Student: The target is an EthD domain-containing protein, with this sequence: MATVILQYPVGHDFDIEYYVKTHLPIADKVWGPEGLKSWEVIKLGGESPYQIYTVLKWESAAAFQKAAVSEGAKVVQDDVKNFTTAAPVLVFGEAVGAS

The starting antibody Fv is: VH: EVQLVESGGGLVKPGGSLRLSCAASGFTISDDMMHWVRQTPEKRLEWVATIWPGIDDKYFPDSVKGRFTISRDNAKNSLYLQMNSLRAEDTAVYYCARSKLDETTGLYIGMDVWGQGTTVTVSS VL: DIVMTQTPLSLSVTPGQPASISCKSSQRLLSLFGTTFLNWYLQKPGQSPQLLIYYASNRASGVPDRFSGSGSGTDFTLKISRVEAEDVGVYYCMQSVRIKKTFGGGTKVEIK

This is the structural model for those sequences.
């Protein structure tokens, strides 16, 4: 199980309702068959340099890597303009503990 | 110390076959995404094959799909390109190349290591 | 296929002067993950290509800081702040935003 975190910086408009209700469902439809297992969107508060974290769980690192360059990735990519001008900062990892 | 060395190039007639080899040293070939890229006599670079680490998924452009096959032998730390039904337009210098994983992003960077190339000439 | 267009086709530069090479793609190279899948290569005379820049602006290991990449979307630039004799060769951009990789046609850089 591989974890991808998208960190969207402050200083850009971000349509959270569209993102959660429309964008993530598009991504789930495109990538669910490709190994996307779950998504979670976290609205950050306070003095954080980021406004939104999106946590994606993938069945494997390879599944994520292939999805990132798939033809379906273009569909998800083309929708980004509908919710933000921000470019996320990507980090990749694995869970080392959970409850 | 990371090195790729191609071999197996030569002169072949149209419709013929040729197998290129690429020996890797200084890294484990099965850990990285591996490619074949060719350079035409006009000096254009064309991607011709990729093999994915792990499950060895293979990808080709339409120009060679069905004619070329990529493979690797992990025991010999070597990459291969099998070229069948060769055409004059396949004449090129063939390079093998590696893309290394960027562990921060989990994505592959561009082709960071290239061999010196092997020349394939398809001519009657 | 994503078409990569380089300009100029060739460039003659006085030693120590800057050089700038353009690469334009037929589709956006920014991934939804915030990475821009644009690479620059240099092929010196008689040598194989070598990676200069990945992610549009990241210098590969061992590449001098006089090389810089910039751009996003579909328009990309490679700059050499002060051209040296060892910088002669052909420069290629490449996109890897999809499985099918495509290269620009190349820009030859010469010392005049």
């Amino acid at each position: 199980m591989a974890t991808v975190i998208l960190q969207y910086p402050v200083g850009h408009d971000f349509d959270i309702e569209y993102y959660v209700k429309t964008h993530l469902p598009i991504a789930d439809k495109v990538w669910g068959p490709e190994g996307l297992k779950s998504w979670e969107v976290i609205k950050l508060g306070g003095e954080s340099p980021y406004q939104i974290y999106t946590v994606l769980k993938w069945e494997s690192a390879a599944a994520f890597q292939k999805a990132a360059v798939s033809e379906g990735a273009k569909v998800v990519q083309d929708d980004v303009k509908n919710f933000t001008t921000a470019a996320p900062v990507l980090v990749f990892g694995e869970a080392v503990g959970a409850s | 110390e990371v090195q790729l060395v191609e071999s197996g190039g030569g002169l072949v007639k149209p419709g013929g076959s040729l197998r290129l080899s690429c020996a890797a040293s200084g890294f484990t070939i099965s850990d990285d995404m591996m490619h074949w890229v060719r350079q035409t006599p006009e000096k254009r670079l064309e991607w011709v094959a990729t093999i994915w680490p792990g499950i060895d998924d293979k990808y080709f452009p339409d120009s060679v799909k069905g004619r070329f096959t990529i493979s690797r032998d992990n025991a010999k730390n070597s990459l291969y390109l099998q070229m069948n039904s060769l055409r004059a337009e396949d004449t090129a210098v063939y390079y093998c190349a590696r893309s290394k994983l960027d562990e921060t992003t989990g994505l592959y960077i561009g082709m960071d290591v290239w061999g010196q190339g092997t020349t394939v000439t398809v001519s009657s | 296929d994503i078409v990569m267009t380089q300009t100029p086709l060739s460039l003659s530069v006085t030693p120590g002067q800057p050089a700038s090479i353009s690469c334009k793609s037929s589709q956006r190279l920014l991934s939804l993950f915030g990475t821009t899948f644009l690479n620059w290569y240099l092929q010196k005379p008689g040598q194989s290509p070598q990676l200069l820049i990945y992610y549009a602006s990241n210098r590969a290991s061992g590449v001098p800081d006089r090389f810089s990449g910039s751009g996003s979307g579909t328009d990309f630039t490679l700059k050499i702040s002060r051209v040296e004799a060892e910088d002669v060769g052909v420069y290629y951009c490449m996109q890897s935003v999809r499985i099918k990789k495509t290269f620009g046609g190349g820009t030859k850089v010469e010392i005049k």

Tutor: Every structure and every effect on binding discussed here is a computed prediction, not a laboratory measurement.

Student: I number sequentially along each chain, marking the binder's heavy and light chains H: and L: and leaving target residues bare. For the first round, rate L:V97L as positive, negative or null for affinity.

Tutor: Null, by prediction. In CDR-L3, L:V97 only grazes A68, V69 and Q77. Leucine still brushes A68 and V69, while nearby L:I99 loses its packing against V69. The longer side chain finds no firm contact, and the starting design remains the template, meaning the best design so far.

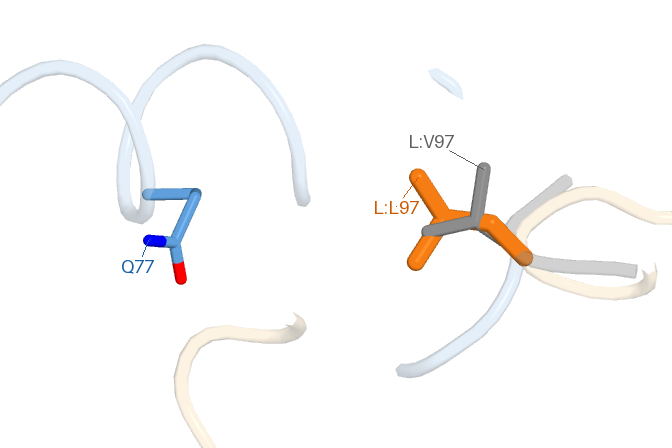
L:V97L beside Q77, with the old side chain in gray, the new one in orange and the target in blue. Only one of the repeated predictions is pictured each time, with dashes for its possible hydrogen bonds; some don't hold up in repeat predictions, and the text doesn't count them.

Student: Is H:L107R a neutral change as far as binding goes?

Tutor: No, it's predicted to be severely detrimental. H:L107, in CDR-H3, rests against the hydrophobic F64 and L90, and with arginine there the binder cannot be placed reliably. The likely problem is a long, charged side chain forced onto a greasy surface.

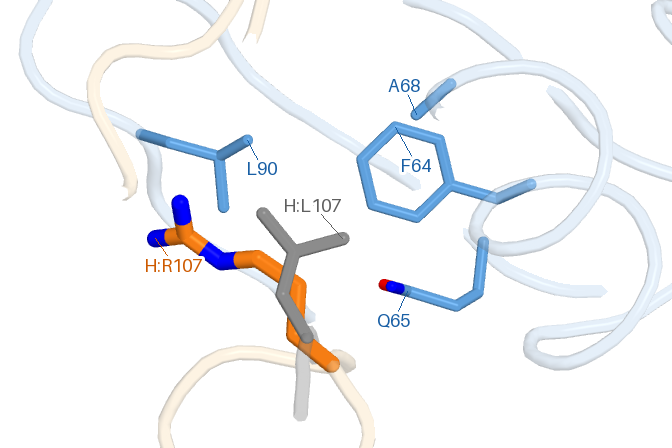
H:L107R with target residues F64, Q65, A68 and L90.

Student: Claim: the H:D57E variant is a better binder than the template. Agree or disagree?

Tutor: Disagree; it's modelled as about equal. H:D57, in CDR-H2, forms a salt bridge with K66. Glutamate keeps the bridge and also leans against that lysine, while L:R98 stops packing against K74. Either acid seems able to supply the charge, and the template keeps its aspartate.

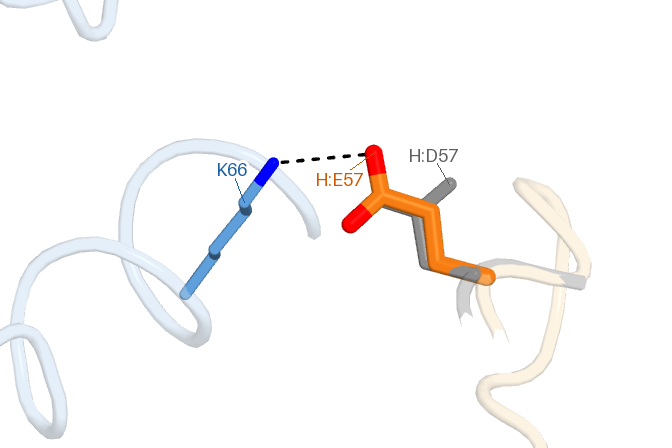
H:D57E beside target residue K66.

Student: How does the H:D32Y variant fare compared with the template?

Tutor: It fares better in the prediction, and becomes the new template. Neither residue at this CDR-H1 position holds a steady contact with the target. The gains appear elsewhere: H:L101 and H:L107 now pack against Q65, and L:F33 reaches V4. Tyrosine may help position the neighbouring CDR-H3 loop, though that is an inference.

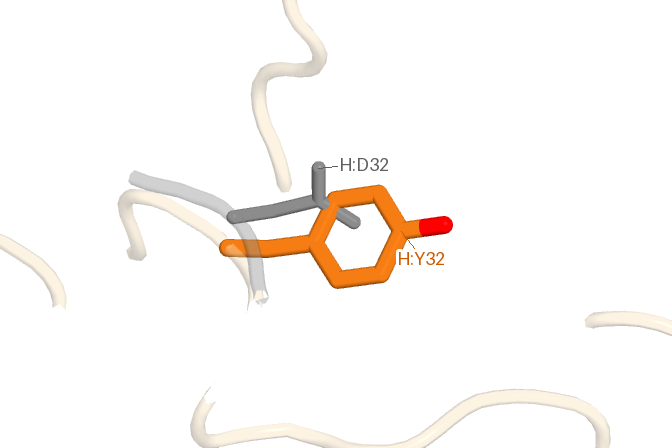
H:D32Y, with no target residue near enough to draw.

Student: Briefly: H:T105I and binding?

Tutor: It's expected to impair it. Threonine and isoleucine both lie against L90 from this CDR-H3 position, but the variant loses the contact between L:F33 and V4. Isoleucine adds bulk and removes a hydroxyl, and either could unsettle the loop. A hydrophobic neighbour does not always call for a more hydrophobic side chain.

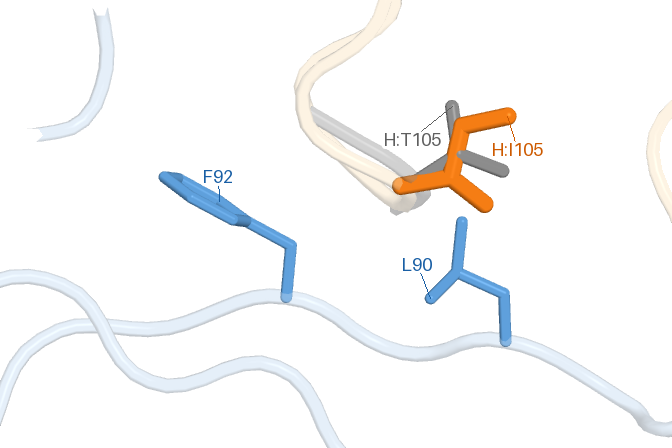
H:T105I with target residues L90 and F92.

Student: Would you rate H:K100Y as positive, negative or null for affinity?

Tutor: Negative, as computed. Neither lysine nor tyrosine engages the target steadily from this spot early in CDR-H3. Yet H:L101 and H:L107 come away from Q65, and L:F33 from V4, the very contacts that arrive with H:D32Y. That suggests the position influences the loop's shape, and the lysine stays.

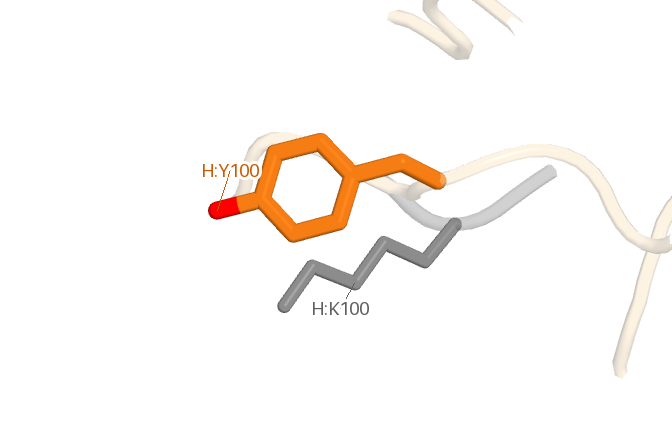
H:K100Y, with no target residue within drawing range.

Student: Is H:L107I neutral for binding?

Tutor: No, it's modelled as detrimental. Leucine spans F64, Q65 and L90, whereas isoleucine keeps only F64. H:L101 also loses Q65, and L:F33 loses V4. Isoleucine is similarly hydrophobic but branches closer to the backbone, so, taken with the arginine result, this site appears to select for shape as well as nonpolar character.

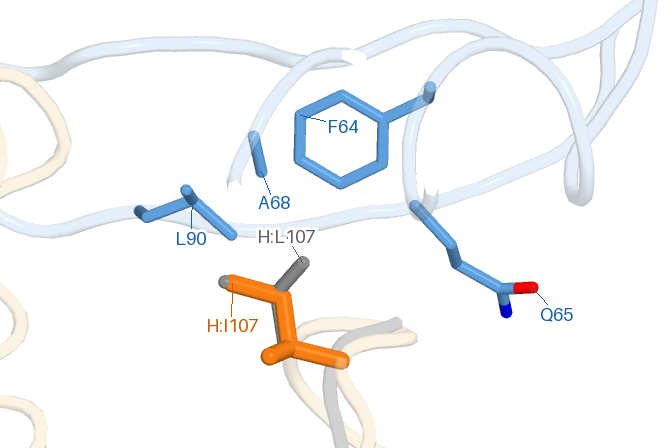
H:L107I among target residues F64, Q65, A68 and L90.

Student: Claim: H:T105W binds better than the template. Agree or disagree?

Tutor: Disagree; it's predicted to bind far worse. Tryptophan touches L90 as threonine does, but its neighbours suffer. H:T104 loses its backbone-to-backbone hydrogen bond with F92, and H:L107 parts from Q65 and L90. The large ring probably pries CDR-H3 away from the target strand that carries L90 and F92.

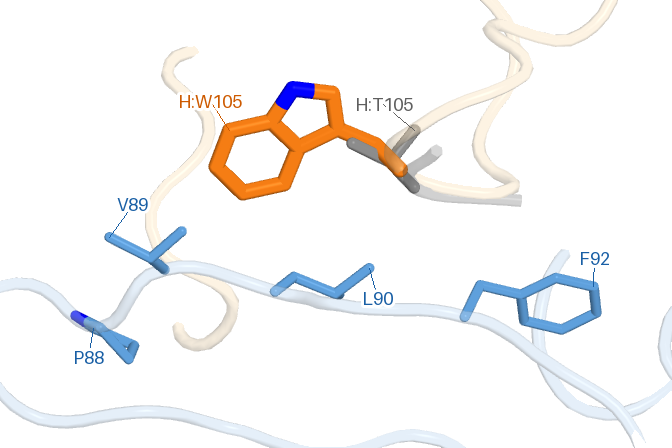
H:T105W with target residues P88, V89, L90 and F92.

Student: How does the L:L30I variant fare against the target, compared with the template?

Tutor: About equally, by prediction, so leucine is retained. This CDR-L1 residue hydrogen-bonds to Q77 through its backbone both before and after the substitution. A main-chain bond is presumably little affected by swapping such similar side chains.

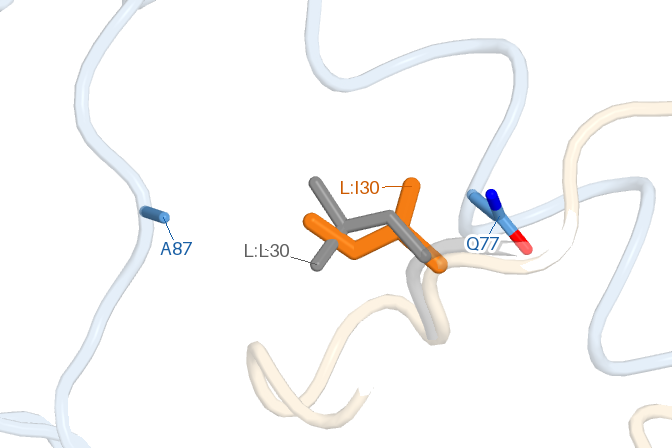
L:L30I near target residues Q77 and A87.

Student: Briefly: L:F33K and binding?

Tutor: It's predicted to impair it badly. From CDR-L1, L:F33 nestles among V4, L6, W31, F64 and A68, a hydrophobic pocket built from strand and helix residues. The lysine variant has no dependable bound arrangement, so its contacts cannot be read. Giving up an aromatic ring and offering that pocket a charge is the likely cause.

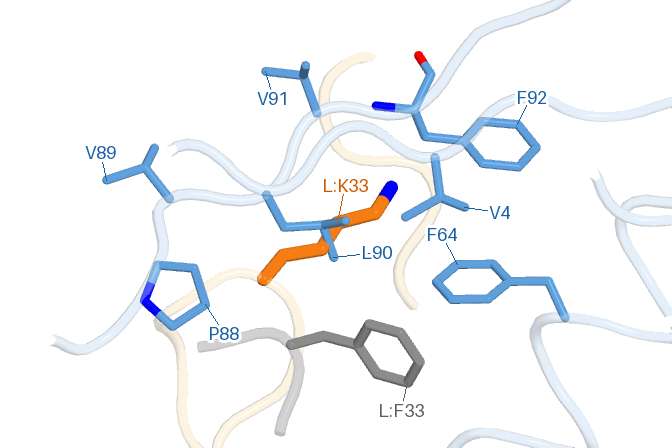
L:F33K laid onto the template's pose, with target residues V4, F64, P88, V89, L90, V91 and F92.

Student: Rate H:W52L for affinity: positive, negative or null?

Tutor: Negative, as modelled. H:W52, in CDR-H2, covers Q65 and K66, while leucine reaches only K66. H:L107 also loses Q65 and L90, and L:F33 loses V4. The light chain picks up packing from L:L30 to A87 and from L:R98 to V69, plus a backbone hydrogen bond between L:I99 and V69, but these do not compensate. The broad indole may set how the binder sits on this helix.

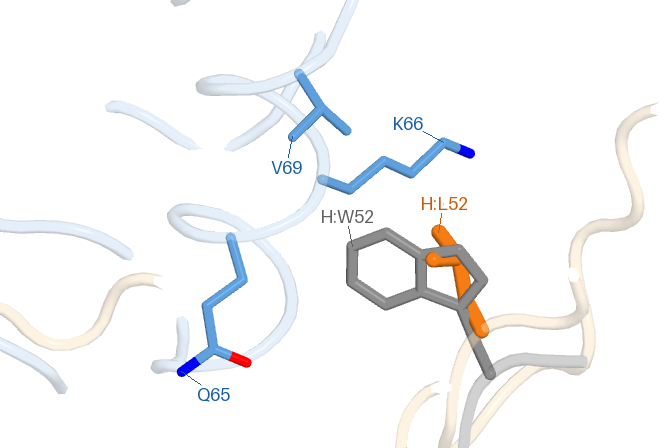
H:W52L with target residues Q65, K66 and V69.

Student: Is L:L32V a neutral substitution?

Tutor: No, it's predicted to be strongly beneficial, and it joins H:D32Y in the template. In CDR-L1, leucine contacts W31, A73, V76 and Q77. Valine keeps all of those except A73 and adds none, so the contacts alone don't explain the gain. Perhaps the shorter side chain fits between these helices with less crowding.

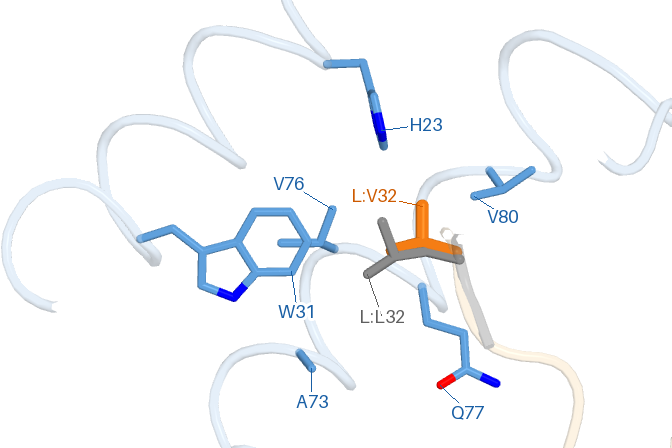
L:L32V among target residues H23, W31, A73, V76, Q77 and V80.

Student: Claim: L:G34M makes a better binder than the template. Agree or disagree?

Tutor: Disagree; its computed binding is worse. This CDR-L1 glycine only skims P88. Methionine settles against A87 and P88, but H:L107 loses Q65. Glycine may give the loop room or backbone freedom beside L:F33 that is worth more than the added packing.

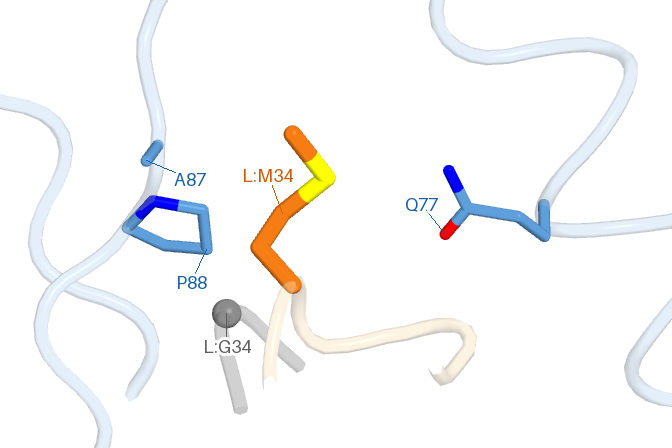
L:G34M with target residues Q77, A87 and P88.

Student: Could you describe how L:K100P fares compared with the template?

Tutor: It fares worse in the prediction. Neither residue at this CDR-L3 position has a lasting contact with the target. However, adjacent L:I99 lets go of V69, which L:F37 now touches, and H:L101 loses Q65. Proline restricts the backbone and plausibly bends the loop out of its favored shape.

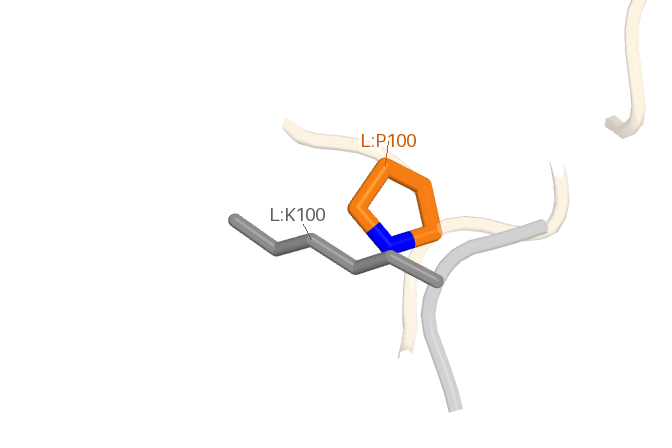
L:K100P, with no target residue close enough to show.

Student: Briefly: H:T105D and binding?

Tutor: It's modelled to impair it. Aspartate lies against L90 just as threonine does, so the contacts offer no explanation. A charge beside that leucine may be costly to strip of water. Together with isoleucine and tryptophan, this suggests a position suited to something small and uncharged.

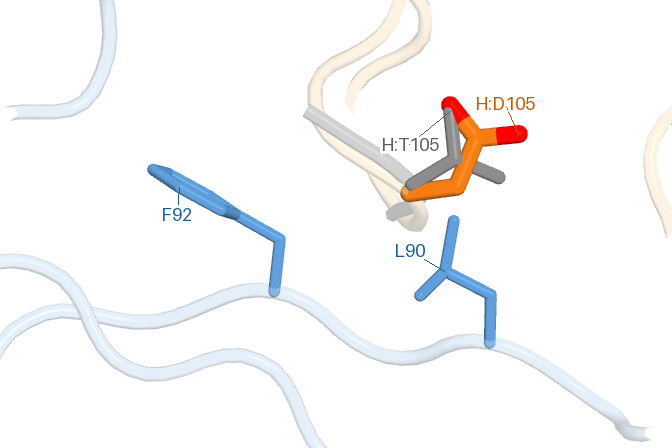
H:T105D beside target residues L90 and F92.

Student: On the present template, rate H:D57E as positive, negative or null for affinity.

Tutor: Null again, by prediction. Here aspartate and glutamate both rest against K66 and form the salt bridge with it. The flexible lysine can probably accommodate either length, and aspartate stays.

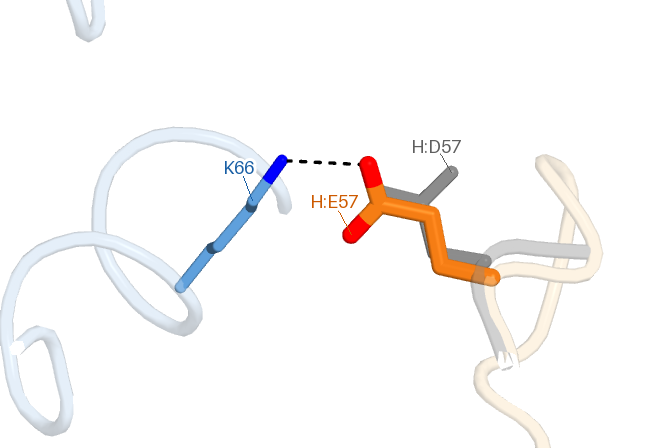
H:D57E with target residue K66.

Student: Is L:T35I neutral as far as binding goes?

Tutor: No, it's predicted to be beneficial, and it is carried into the template. Threonine at this CDR-L1 position hardly reaches L90, whereas isoleucine packs against it. A larger nonpolar side chain probably fills a gap there. The same substitution at H:T105, also next to L90, is unfavorable, so knowing the partner residue is not enough to choose a side chain.

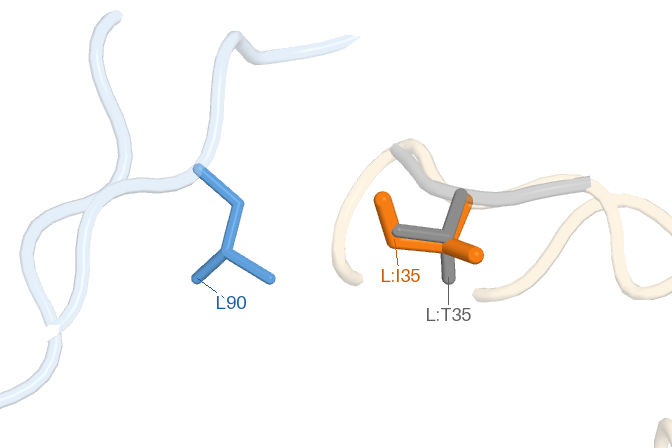
L:T35I beside target residue L90.

Student: Claim: the L:V32I variant is a better binder than the template. Agree or disagree?

Tutor: Disagree; it's expected to bind worse, so valine stays. Both residues contact W31, V76, Q77 and V80, and isoleucine even adds a backbone hydrogen bond to Q77, so the contacts don't account for the decline. Since leucine also trails valine, the simplest inference is that space is tight and an extra carbon is too much.

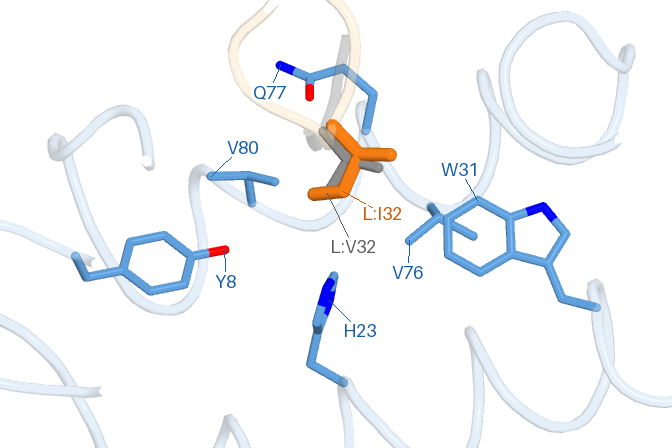
L:V32I among target residues Y8, H23, W31, V76, Q77 and V80.

Student: Which design comes out best overall?

Tutor: The one carrying H:D32Y+L:L32V+L:T35I, which is predicted to bind far better than the start and has a confidently modelled interface. Its sequence is: VH: EVQLVESGGGLVKPGGSLRLSCAASGFTISDYMMHWVRQTPEKRLEWVATIWPGIDDKYFPDSVKGRFTISRDNAKNSLYLQMNSLRAEDTAVYYCARSKLDETTGLYIGMDVWGQGTTVTVSS VL: DIVMTQTPLSLSVTPGQPASISCKSSQRLLSVFGITFLNWYLQKPGQSPQLLIYYASNRASGVPDRFSGSGSGTDFTLKISRVEAEDVGVYYCMQSVRIKKTFGGGTKVEIK

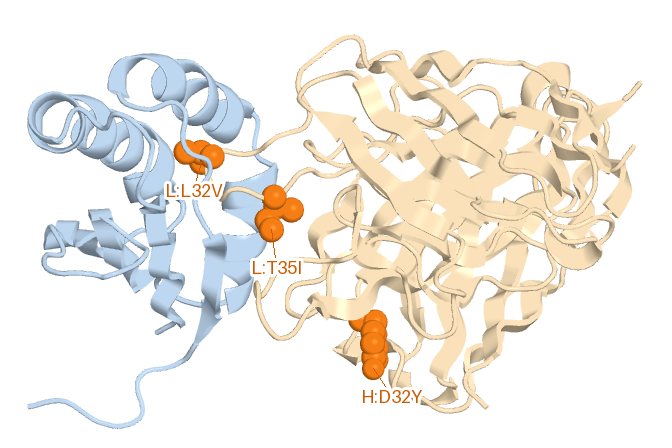
The whole final complex, with the target in pale blue, the binder in pale orange and the side chains that differ from the start as orange spheres.

Student: What does this target want from a binder?

Tutor: The predictions favor closely fitted hydrophobic residues in CDR-L1: aromatic L:F33 in the pocket of V4, L6, W31, F64 and A68, compact L:V32 against W31, V76, Q77 and V80, and L:I35 on L90.

In CDR-H3 they favor leucine at H:107, across F64, Q65 and L90, and the small, neutral H:T105. That loop also makes backbone hydrogen bonds from H:T104 to F92 and from H:G106 to Q65, with H:L101 and H:Y108 packed against Q65. CDR-H2 supplies the broad ring of H:W52 over Q65, K66 and V69, and an acid of either length at H:57 for K66. In CDR-L3, L:R98 meets S70, E71, A73 and K74, and L:I99 meets V69, though no round varies them. Off the contact surface, tyrosine is preferred to aspartate at H:32.

The predictions argue against charge at L:33, H:107 or H:105, extra bulk at L:32, L:34 or H:105, isoleucine at H:107 and leucine at H:52. They also disfavor H:K100Y and L:K100P, which appear to disturb the binding loops without steadily touching the target themselves.